Reshaping a nanobody against primosomal replication protein N

The target is primosomal replication protein N from Betaproteobacteria: MNHFTLTAILVSKDAIRFTPAGIPVMHCQLEHSGQANEVGVARKIQMSVEAIAIGPIQKDLEQMDLGAQAVFEGFLAPKTLRNQRLVFHITHIQLKN

The starting nanobody, numbered sequentially along its chain: EVQLVESGGGLVQAGGSLRLFCAASGFTVSTFYMAWLRQAPGKRREWVALIHPPGIIFYADSVKDRFTISRDNAKNTVSLQMNSLKPEDTAIYFCARLLSPDDELWGQGTQVTVSS

Modelled complex:
């Protein structure tokens, strides 16, 4: 199973793009600051995550203000067939109030 | 060799149903975005249904509640059940695979014609 949940702040987002078939695409950068339990020990984690919204979820991302916090659901995949850098593919966004 | 082959198109009267099939080879359908696109005469190609690798499904507003995309991992196929068809649904329908915005493939298409 390749399914991840990440609480993060939307730091930047690119302009909407479309694939040749007209599927909407939006790249963004997320920033996570939180804690994780590693063998019973809390560890503070701060990281920047490259992310992408492909398809209708792109509209939800477009409507978010920079600096907004949300819970992002998705999966990890390589950036391209030739580039193994990981990108977080967003499939659901739940805004935090 | 990566291939997508669409089938199941044909002539159907308005209000009828049709099921399209997409046979994939050279890759596993569950590891990519899979989509159904359509192109009507004189119009731009548009997506109508999209299934994400984890199984999350989206539909274009124009087909929502009438079309159903499904994926059969055992047969490595994707299908589109089209119900309550309208003349506006007349188009060439394409099965598409997407890994990233720069890696998109589609097949030769199958014609769907809906008569009044």
């Amino acid at each position: 199973m390749n399914h991840f949940t990440l609480t993060a702040i939307l730091v930047s987002k690119d302009a909407i793009r479309f694939t040749p078939a007209g599927i909407p695409v939006m790249h963004c950068q997320l920033e996570h600051s939180g804690q994780a339990n590693e063998v019973g020990v809390a560890r503070k984690i701060q990281m920047s995550v490259e992310a992408i919204a492909i398809g209708p979820i792109q509209k939800d991302l477009e409507q978010m203000d920079l600096g907004a916090q949300a819970v992002f659901e998705g999966f990890l995949a390589p950036k391209t067939l030739r580039n193994q850098r990981l990108v977080f593919h967003i499939t659901h966004i739940q805004l935090k109030n | 060799e990566v291939q997508l082959v669409e089938s199941g198109g044909g002539l159907v009267q308005a209000g009828g149903s049709l099921r399209l099939f997409c046979a994939a080879s050279g890759f596993t359908v569950s590891t990519f975005y899979m989509a159904w696109l359509r192109q009507a005469p004189g119009k731009r190609r548009e997506w109508v249904a999209l299934i994400h690798p984890p199984g999350i499904i989206f539909y274009a507003d124009s087909v929502k509640d009438r079309f159903t995309i499904s994926r059969d991992n055992a047969k490595n196929t994707v299908s589109l059940q089209m119900n309550s068809l309208k003349p506006e649904d007349t188009a060439i329908y394409f099965c598409a695979r997407l890994l990233s915005p720069d890696d998109e493939l589609w097949g030769q298409g199958t014609q769907v014609t809906v008569s009044s």

Every structure and every effect on binding described here is a computed prediction, and nothing has been measured.

We begin with P101D, in the nanobody's CDR3, where the proline rests against the target's Val25 and Ile52. The mutant comes out ahead in the prediction. The aspartate stays beside Val25 while forming a salt bridge with the target's Arg17 and a hydrogen bond with its His27, so the gain probably comes from reaching polar partners that proline cannot use. This mutant becomes the parent, the design we build on and compare against.

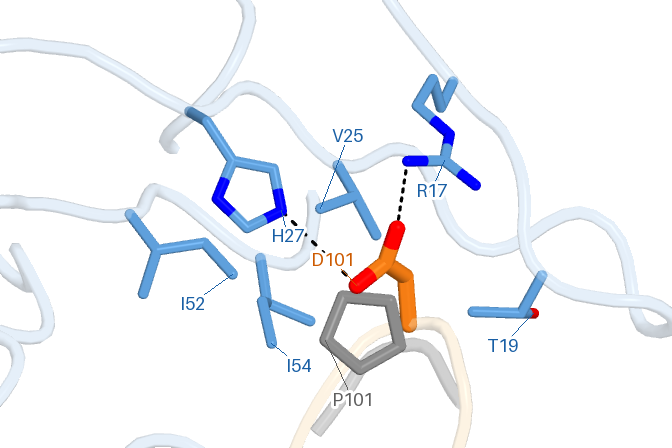
P101D near the target's Arg17, Val25, His27 and Ile52, with the old side chain in gray, the new one in orange and the target's residues in blue. Each close-up shows one of several predicted models, with close polar atoms joined by dashes; some don't hold up in repeat predictions, and the text doesn't count them.

Next come three swaps in CDR2, L50Y/H52W/F58W. In the parent, Leu50 touches the target's Ile23, His52 hydrogen-bonds to the backbone of its Ile54, and Phe58 lies against its Pro56. By the model, this mutant is far less likely to bind, and it has no reliable placement on the target. All three side chains grow, so crowding is plausible, but we cannot single out a culprit.

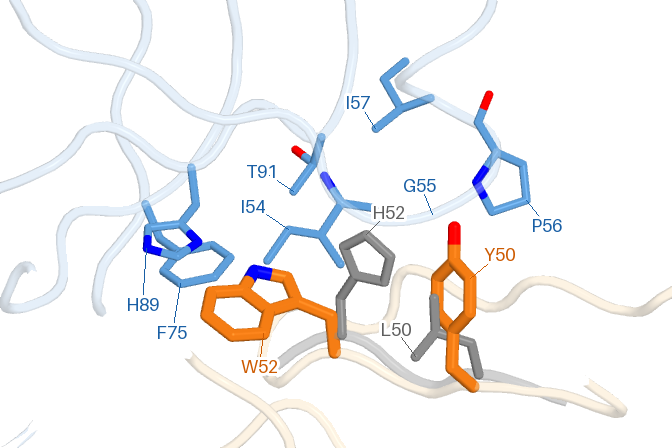
H52W and L50Y, laid onto the parent's pose, near the target's Ile54, Gly55, Pro56 and Ile57.

Staying in CDR2, P54V replaces a proline that leans on the target's Phe75. This one falls behind in the prediction. Valine still reaches Phe75, although the nanobody's Leu50 slips off the target's Ile23. Perhaps the proline's rigidity helps hold the loop in shape.

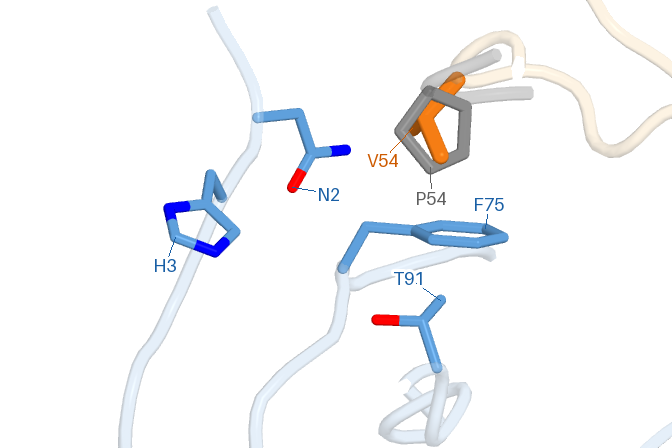
P54V beside the target's Phe75 and Thr91.

What about S100G? This CDR3 serine only grazes the target's Ile54 and Lys79. The model finds the mutant less likely to bind. Glycine keeps just the faint touch on Ile54, a change too small to explain much; a floppier loop may be the cost.

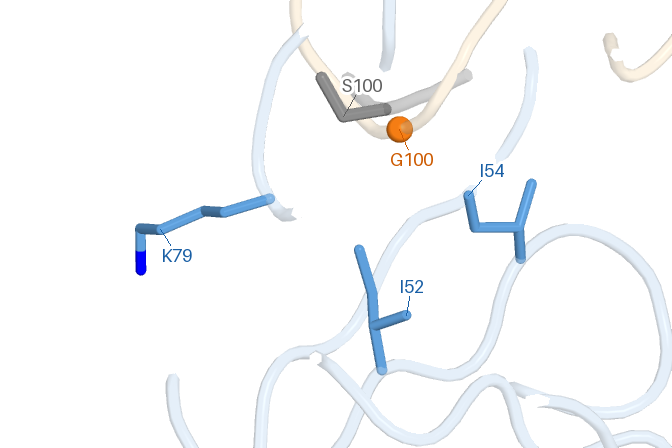
S100G near the target's Ile54 and Lys79.

L50T changes the CDR2 leucine that meets the target's Ile23. The prediction puts it far behind, with no trustworthy docked arrangement. Threonine is shorter and more polar, and may leave a hydrophobic space poorly filled.

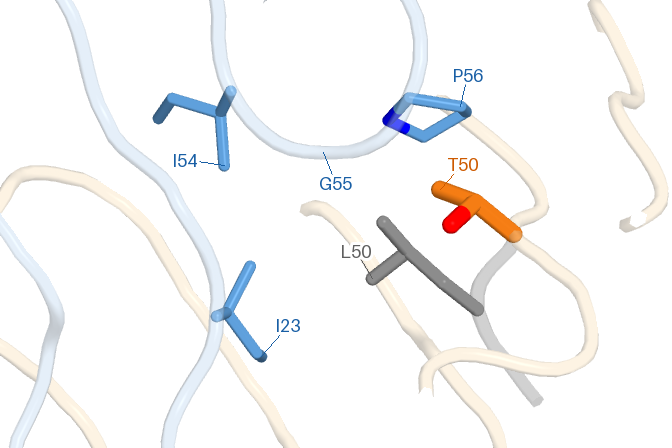
L50T with the target's Ile23, Ile54, Gly55 and Pro56.

Now take H52Y, at the histidine that hydrogen-bonds to the backbone of the target's Ile54. Here the mutant is more likely to bind, by the model. Tyrosine preserves that bond and also settles against the target's Ile57 and Thr91. It seems to do the polar job while covering more surface with its ring. We carry Tyr52 forward in the new parent.

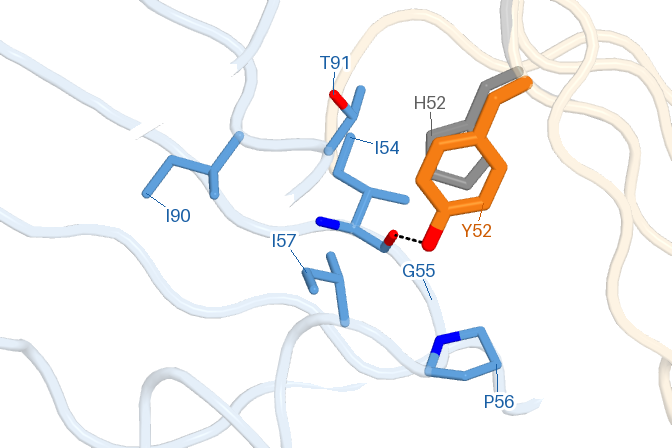
H52Y among the target's Ile54, Ile57 and Thr91.

Over in CDR1, Y33R replaces a tyrosine that lies against the target's Ile54, Phe75 and His89 and hydrogen-bonds to that histidine. The mutant comes out far behind in the prediction. Arginine keeps the hydrogen bond and the contact with Ile54, but no longer nestles against Phe75 or His89. The nanobody's Trp47 also loses its backbone hydrogen bond to the target's Ala21. The likely lesson is that a flexible, charged chain cannot stand in for a ring on this largely hydrophobic patch, even when the hydrogen bond survives.

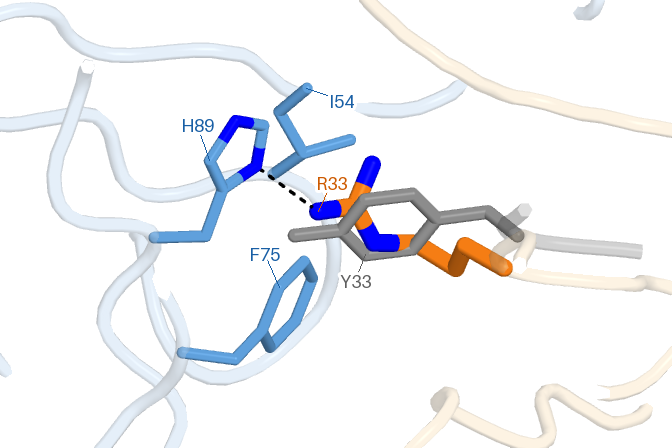
Y33R facing the target's Ile54, Phe75 and His89.

Back in CDR3, we have E104A. The glutamate sits against the target's Thr19, hydrogen-bonding to it and to the backbone of Ala21. By the model, binding becomes less likely. Alanine makes no lasting contact, and the backbone bond between the nanobody's Trp47 and the target's Ala21 goes too. A methyl group is apparently too short to reach this stretch of the target.

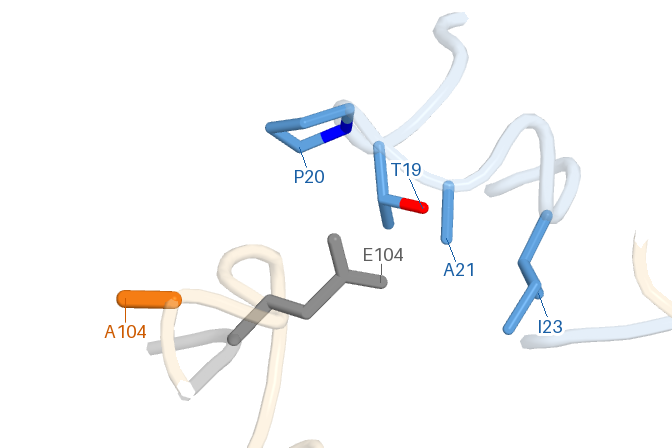
E104A near the target's Thr19, Pro20 and Ala21.

I56L/S100G/D101M spans two loops. In CDR2, Ile56 touches the target's Thr91. In CDR3, Ser100 brushes the target's Ile54 and Lys79, while Asp101 pairs with its Arg17 and contacts Val25. Together, these swaps come out ahead in the prediction. Leu56 and Gly100 make only light contact, but Met101 stretches across the target's Arg17, Phe18, Thr19 and Val25. That broad contact may more than repay the lost salt bridge, although no swap can take the credit alone. Notice that S100G, unfavorable by itself in an earlier parent, is now part of an improvement. All three go into the new parent.

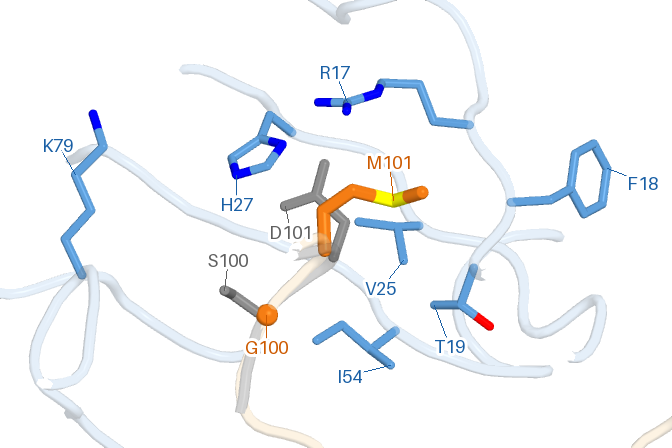
D101M and S100G with the target's Arg17, Phe18, Thr19, Val25 and Ile54.

With E104Y we return to the glutamate that hydrogen-bonds to the target's Thr19 and the backbone of Ala21. The model rates this mutant more likely to bind. Tyrosine gives up those bonds and lies against the target's Thr19 and Pro20. Elsewhere, the nanobody's Trp47, Leu50 and Asp103 pick up contacts with the target's Gly22, Ile23 and Thr80, respectively. Aromatic rings often sit well on proline, and covering this surface seems worth more than the hydrogen bonds were. Tyr104 joins the parent.

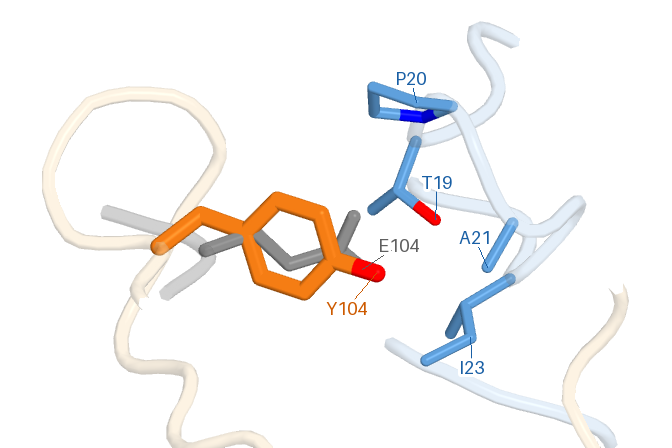
E104Y beside the target's Thr19, Pro20 and Ala21.

Consider F32V/Y33W/D103M. In CDR1, Phe32 touches the target's Leu81, and Tyr33 holds its place against Ile54, Phe75 and His89. In CDR3, Asp103 contacts the target's Thr80 and Leu81 and hydrogen-bonds to the Leu81 backbone. The combination lands far behind in the prediction, and the model cannot settle on a complex. Shrinking one ring, enlarging another and removing a hydrogen-bonding group could each do harm, and this mutant does not separate them.

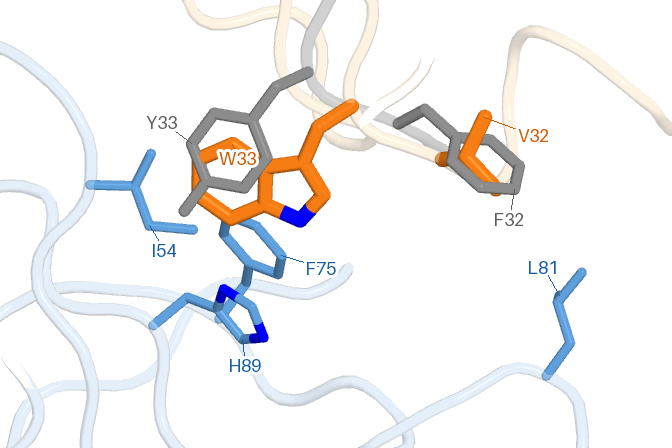
Y33W and F32V near the target's Ile54, Phe75, Leu81 and His89.

F58L swaps the CDR2 phenylalanine that lies against the target's Pro56. The result is far less likely to bind, by the model, with no dependable binding geometry. Leucine is hydrophobic too, which suggests that the proline calls for the flat face or the reach of a ring.

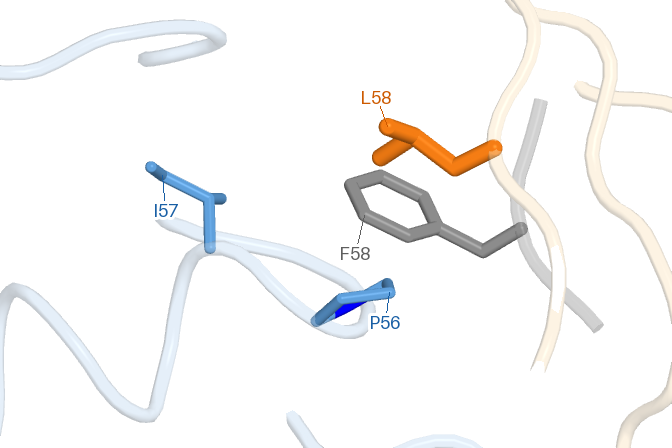
F58L next to the target's Pro56 and Ile57.

L99F/M101D/Y104E lies entirely in CDR3. Leu99 skims several target residues, including Pro78, Thr80 and Leu81; Met101 covers the target's Arg17 through Thr19 and Val25; and Tyr104 covers its Thr19 and Pro20. In the prediction, this mutant trails the parent. Phe99 makes firmer contact with Pro78, Thr80 and Leu81, and the two acids recover their earlier salt bridge and hydrogen bonds. However, the nanobody's Asp103 loses its contact with the target's Thr80 and its bond to the Leu81 backbone. This fits a preference for broad, uncharged side chains at 101 and 104, but Phe99 could also be disturbing the loop.

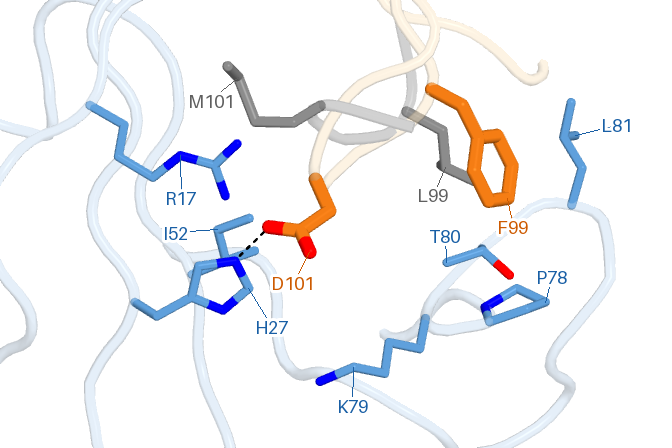
M101D and L99F with the target's Arg17, His27, Pro78, Thr80 and Leu81.

In P53Y/L98V/D102S, the residues replaced are CDR2's Pro53, against the target's Phe75, and CDR3's Leu98 and Asp102, against its Ile23 and Thr80, respectively. The model makes binding far less likely and offers no convincing pose. Losing a rigid proline or shortening the leucine might be responsible, but we have no contacts to tell us.

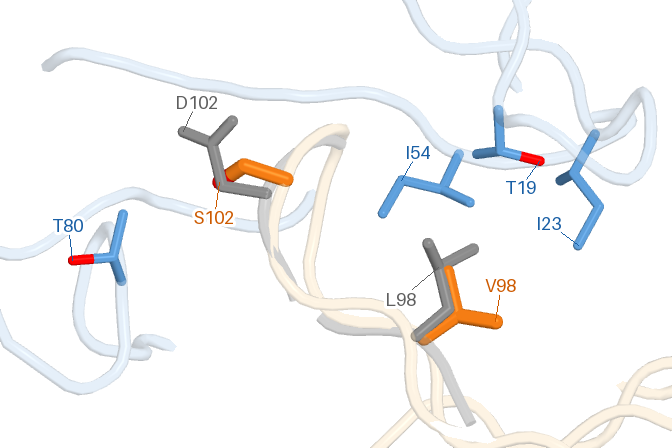
L98V and D102S near the target's Ile23, Ile54 and Thr80.

Y52W changes the CDR2 tyrosine that bonds to the backbone of the target's Ile54 and touches its Ile57 and Thr91. This mutant finishes far behind in the prediction, without a credible position on the target. Histidine and tyrosine both fit here, so tryptophan's double ring is probably too wide or presents its hydrogen-bond donor in an unhelpful direction.

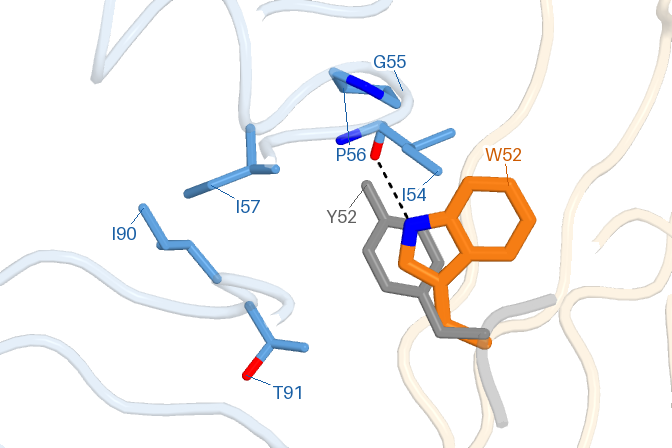
Y52W among the target's Ile54, Ile57 and Thr91.

L50F revisits the leucine beside the target's Ile23. By the model, it is far less likely to bind. Phenylalanine actually touches more of the target, adding Gly55 and Pro56 to Ile23. But the nanobody's framework residue Trp47 loses its backbone bond to the target's Ala21 and its contacts with Gly22 and Ile23. The ring may be wedging that part of the interface apart. Taken with the threonine result, this suggests a space suited to a medium-sized hydrophobic side chain.

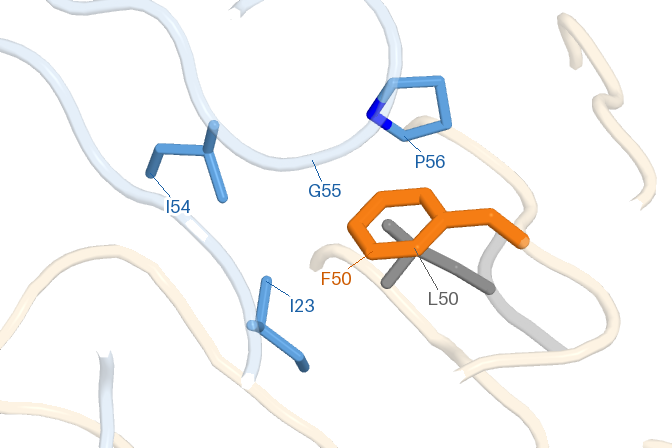
L50F with the target's Ile23, Ile54, Gly55 and Pro56.

A35R replaces a CDR1 alanine that only just reaches the target's Ile23. The prediction leaves this mutant far behind, and its placement is unresolved. A long, charged side chain probably has neither room nor a partner here. A light contact need not mean there is space to spare.

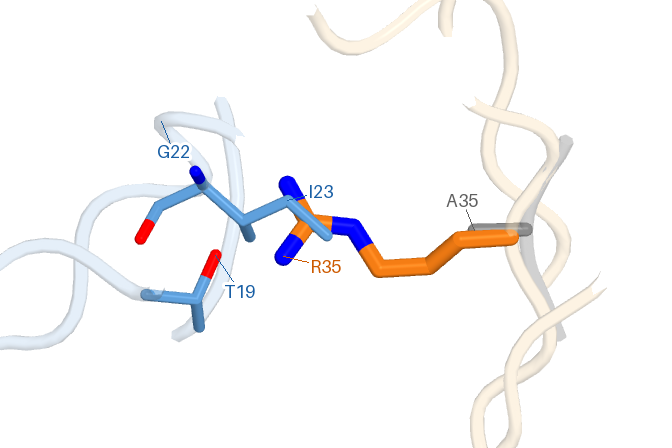
A35R, laid onto the parent's pose, near the target's Thr19, Gly22 and Ile23.

D102Q swaps the CDR3 aspartate that touches the target's Thr80. The mutant comes out about level in the prediction. Glutamine makes the same contact, so the negative charge appears to matter little. We keep the parent.

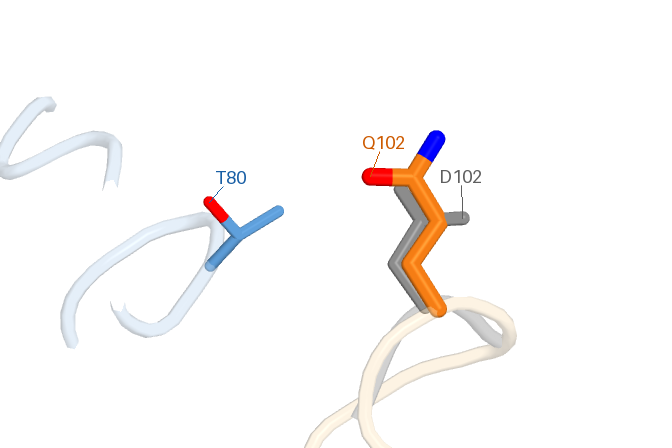
D102Q beside the target's Thr80.

Y104V replaces the CDR3 tyrosine lying over the target's Thr19 and Pro20. It is less likely to bind, by the model. Valine reaches Thr19 but not Pro20, and the nanobody's Leu50 loses touch with the target's Ile23. As with alanine, a short side chain seems to leave too much uncovered.

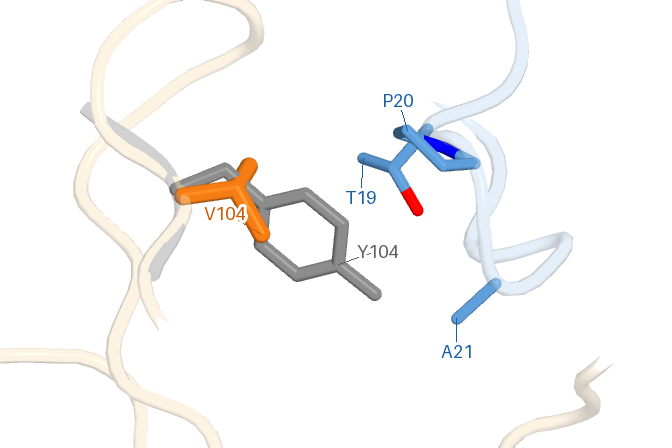
Y104V near the target's Thr19, Pro20 and Ala21.

The best design overall is therefore the parent that emerged from E104Y. It differs from the start by H52Y/I56L/S100G/P101M/E104Y, has a confidently modelled interface, and comes out far ahead of the starting nanobody in the prediction.

Its sequence is: EVQLVESGGGLVQAGGSLRLFCAASGFTVSTFYMAWLRQAPGKRREWVALIYPPGLIFYADSVKDRFTISRDNAKNTVSLQMNSLKPEDTAIYFCARLLGMDDYLWGQGTQVTVSS

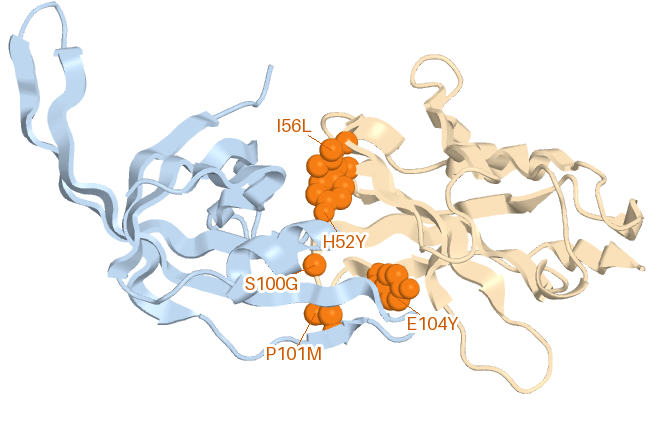
The whole final complex, with the target in pale blue, the nanobody in pale orange and the side chains that differ from the start as orange spheres.

So what does this target want from a binder? The predictions favor well-fitted aromatic rings: Tyr33 against the target's Ile54, Phe75 and His89; Tyr52 bonding to the backbone of its Ile54; Phe58 on its Pro56; and Tyr104 over its Thr19 and Pro20. They favor a leucine at 50 beside the target's Ile23, a proline at 54 against its Phe75, and room for the nanobody's Trp47 to stay close to the target's Ala21 through Ile23. At 101, aspartate improves on proline, and the best design uses a long, hydrophobic methionine, though its contribution is never isolated. Position 102 accepts aspartate or glutamine.

The predictions disfavor arginine at 33 or 35, tryptophan at 52, threonine or phenylalanine at 50, loss of the ring at 58, and short side chains at 104. Above all, they favor side chains that cover the target's surface without displacing the contacts their neighbors already make.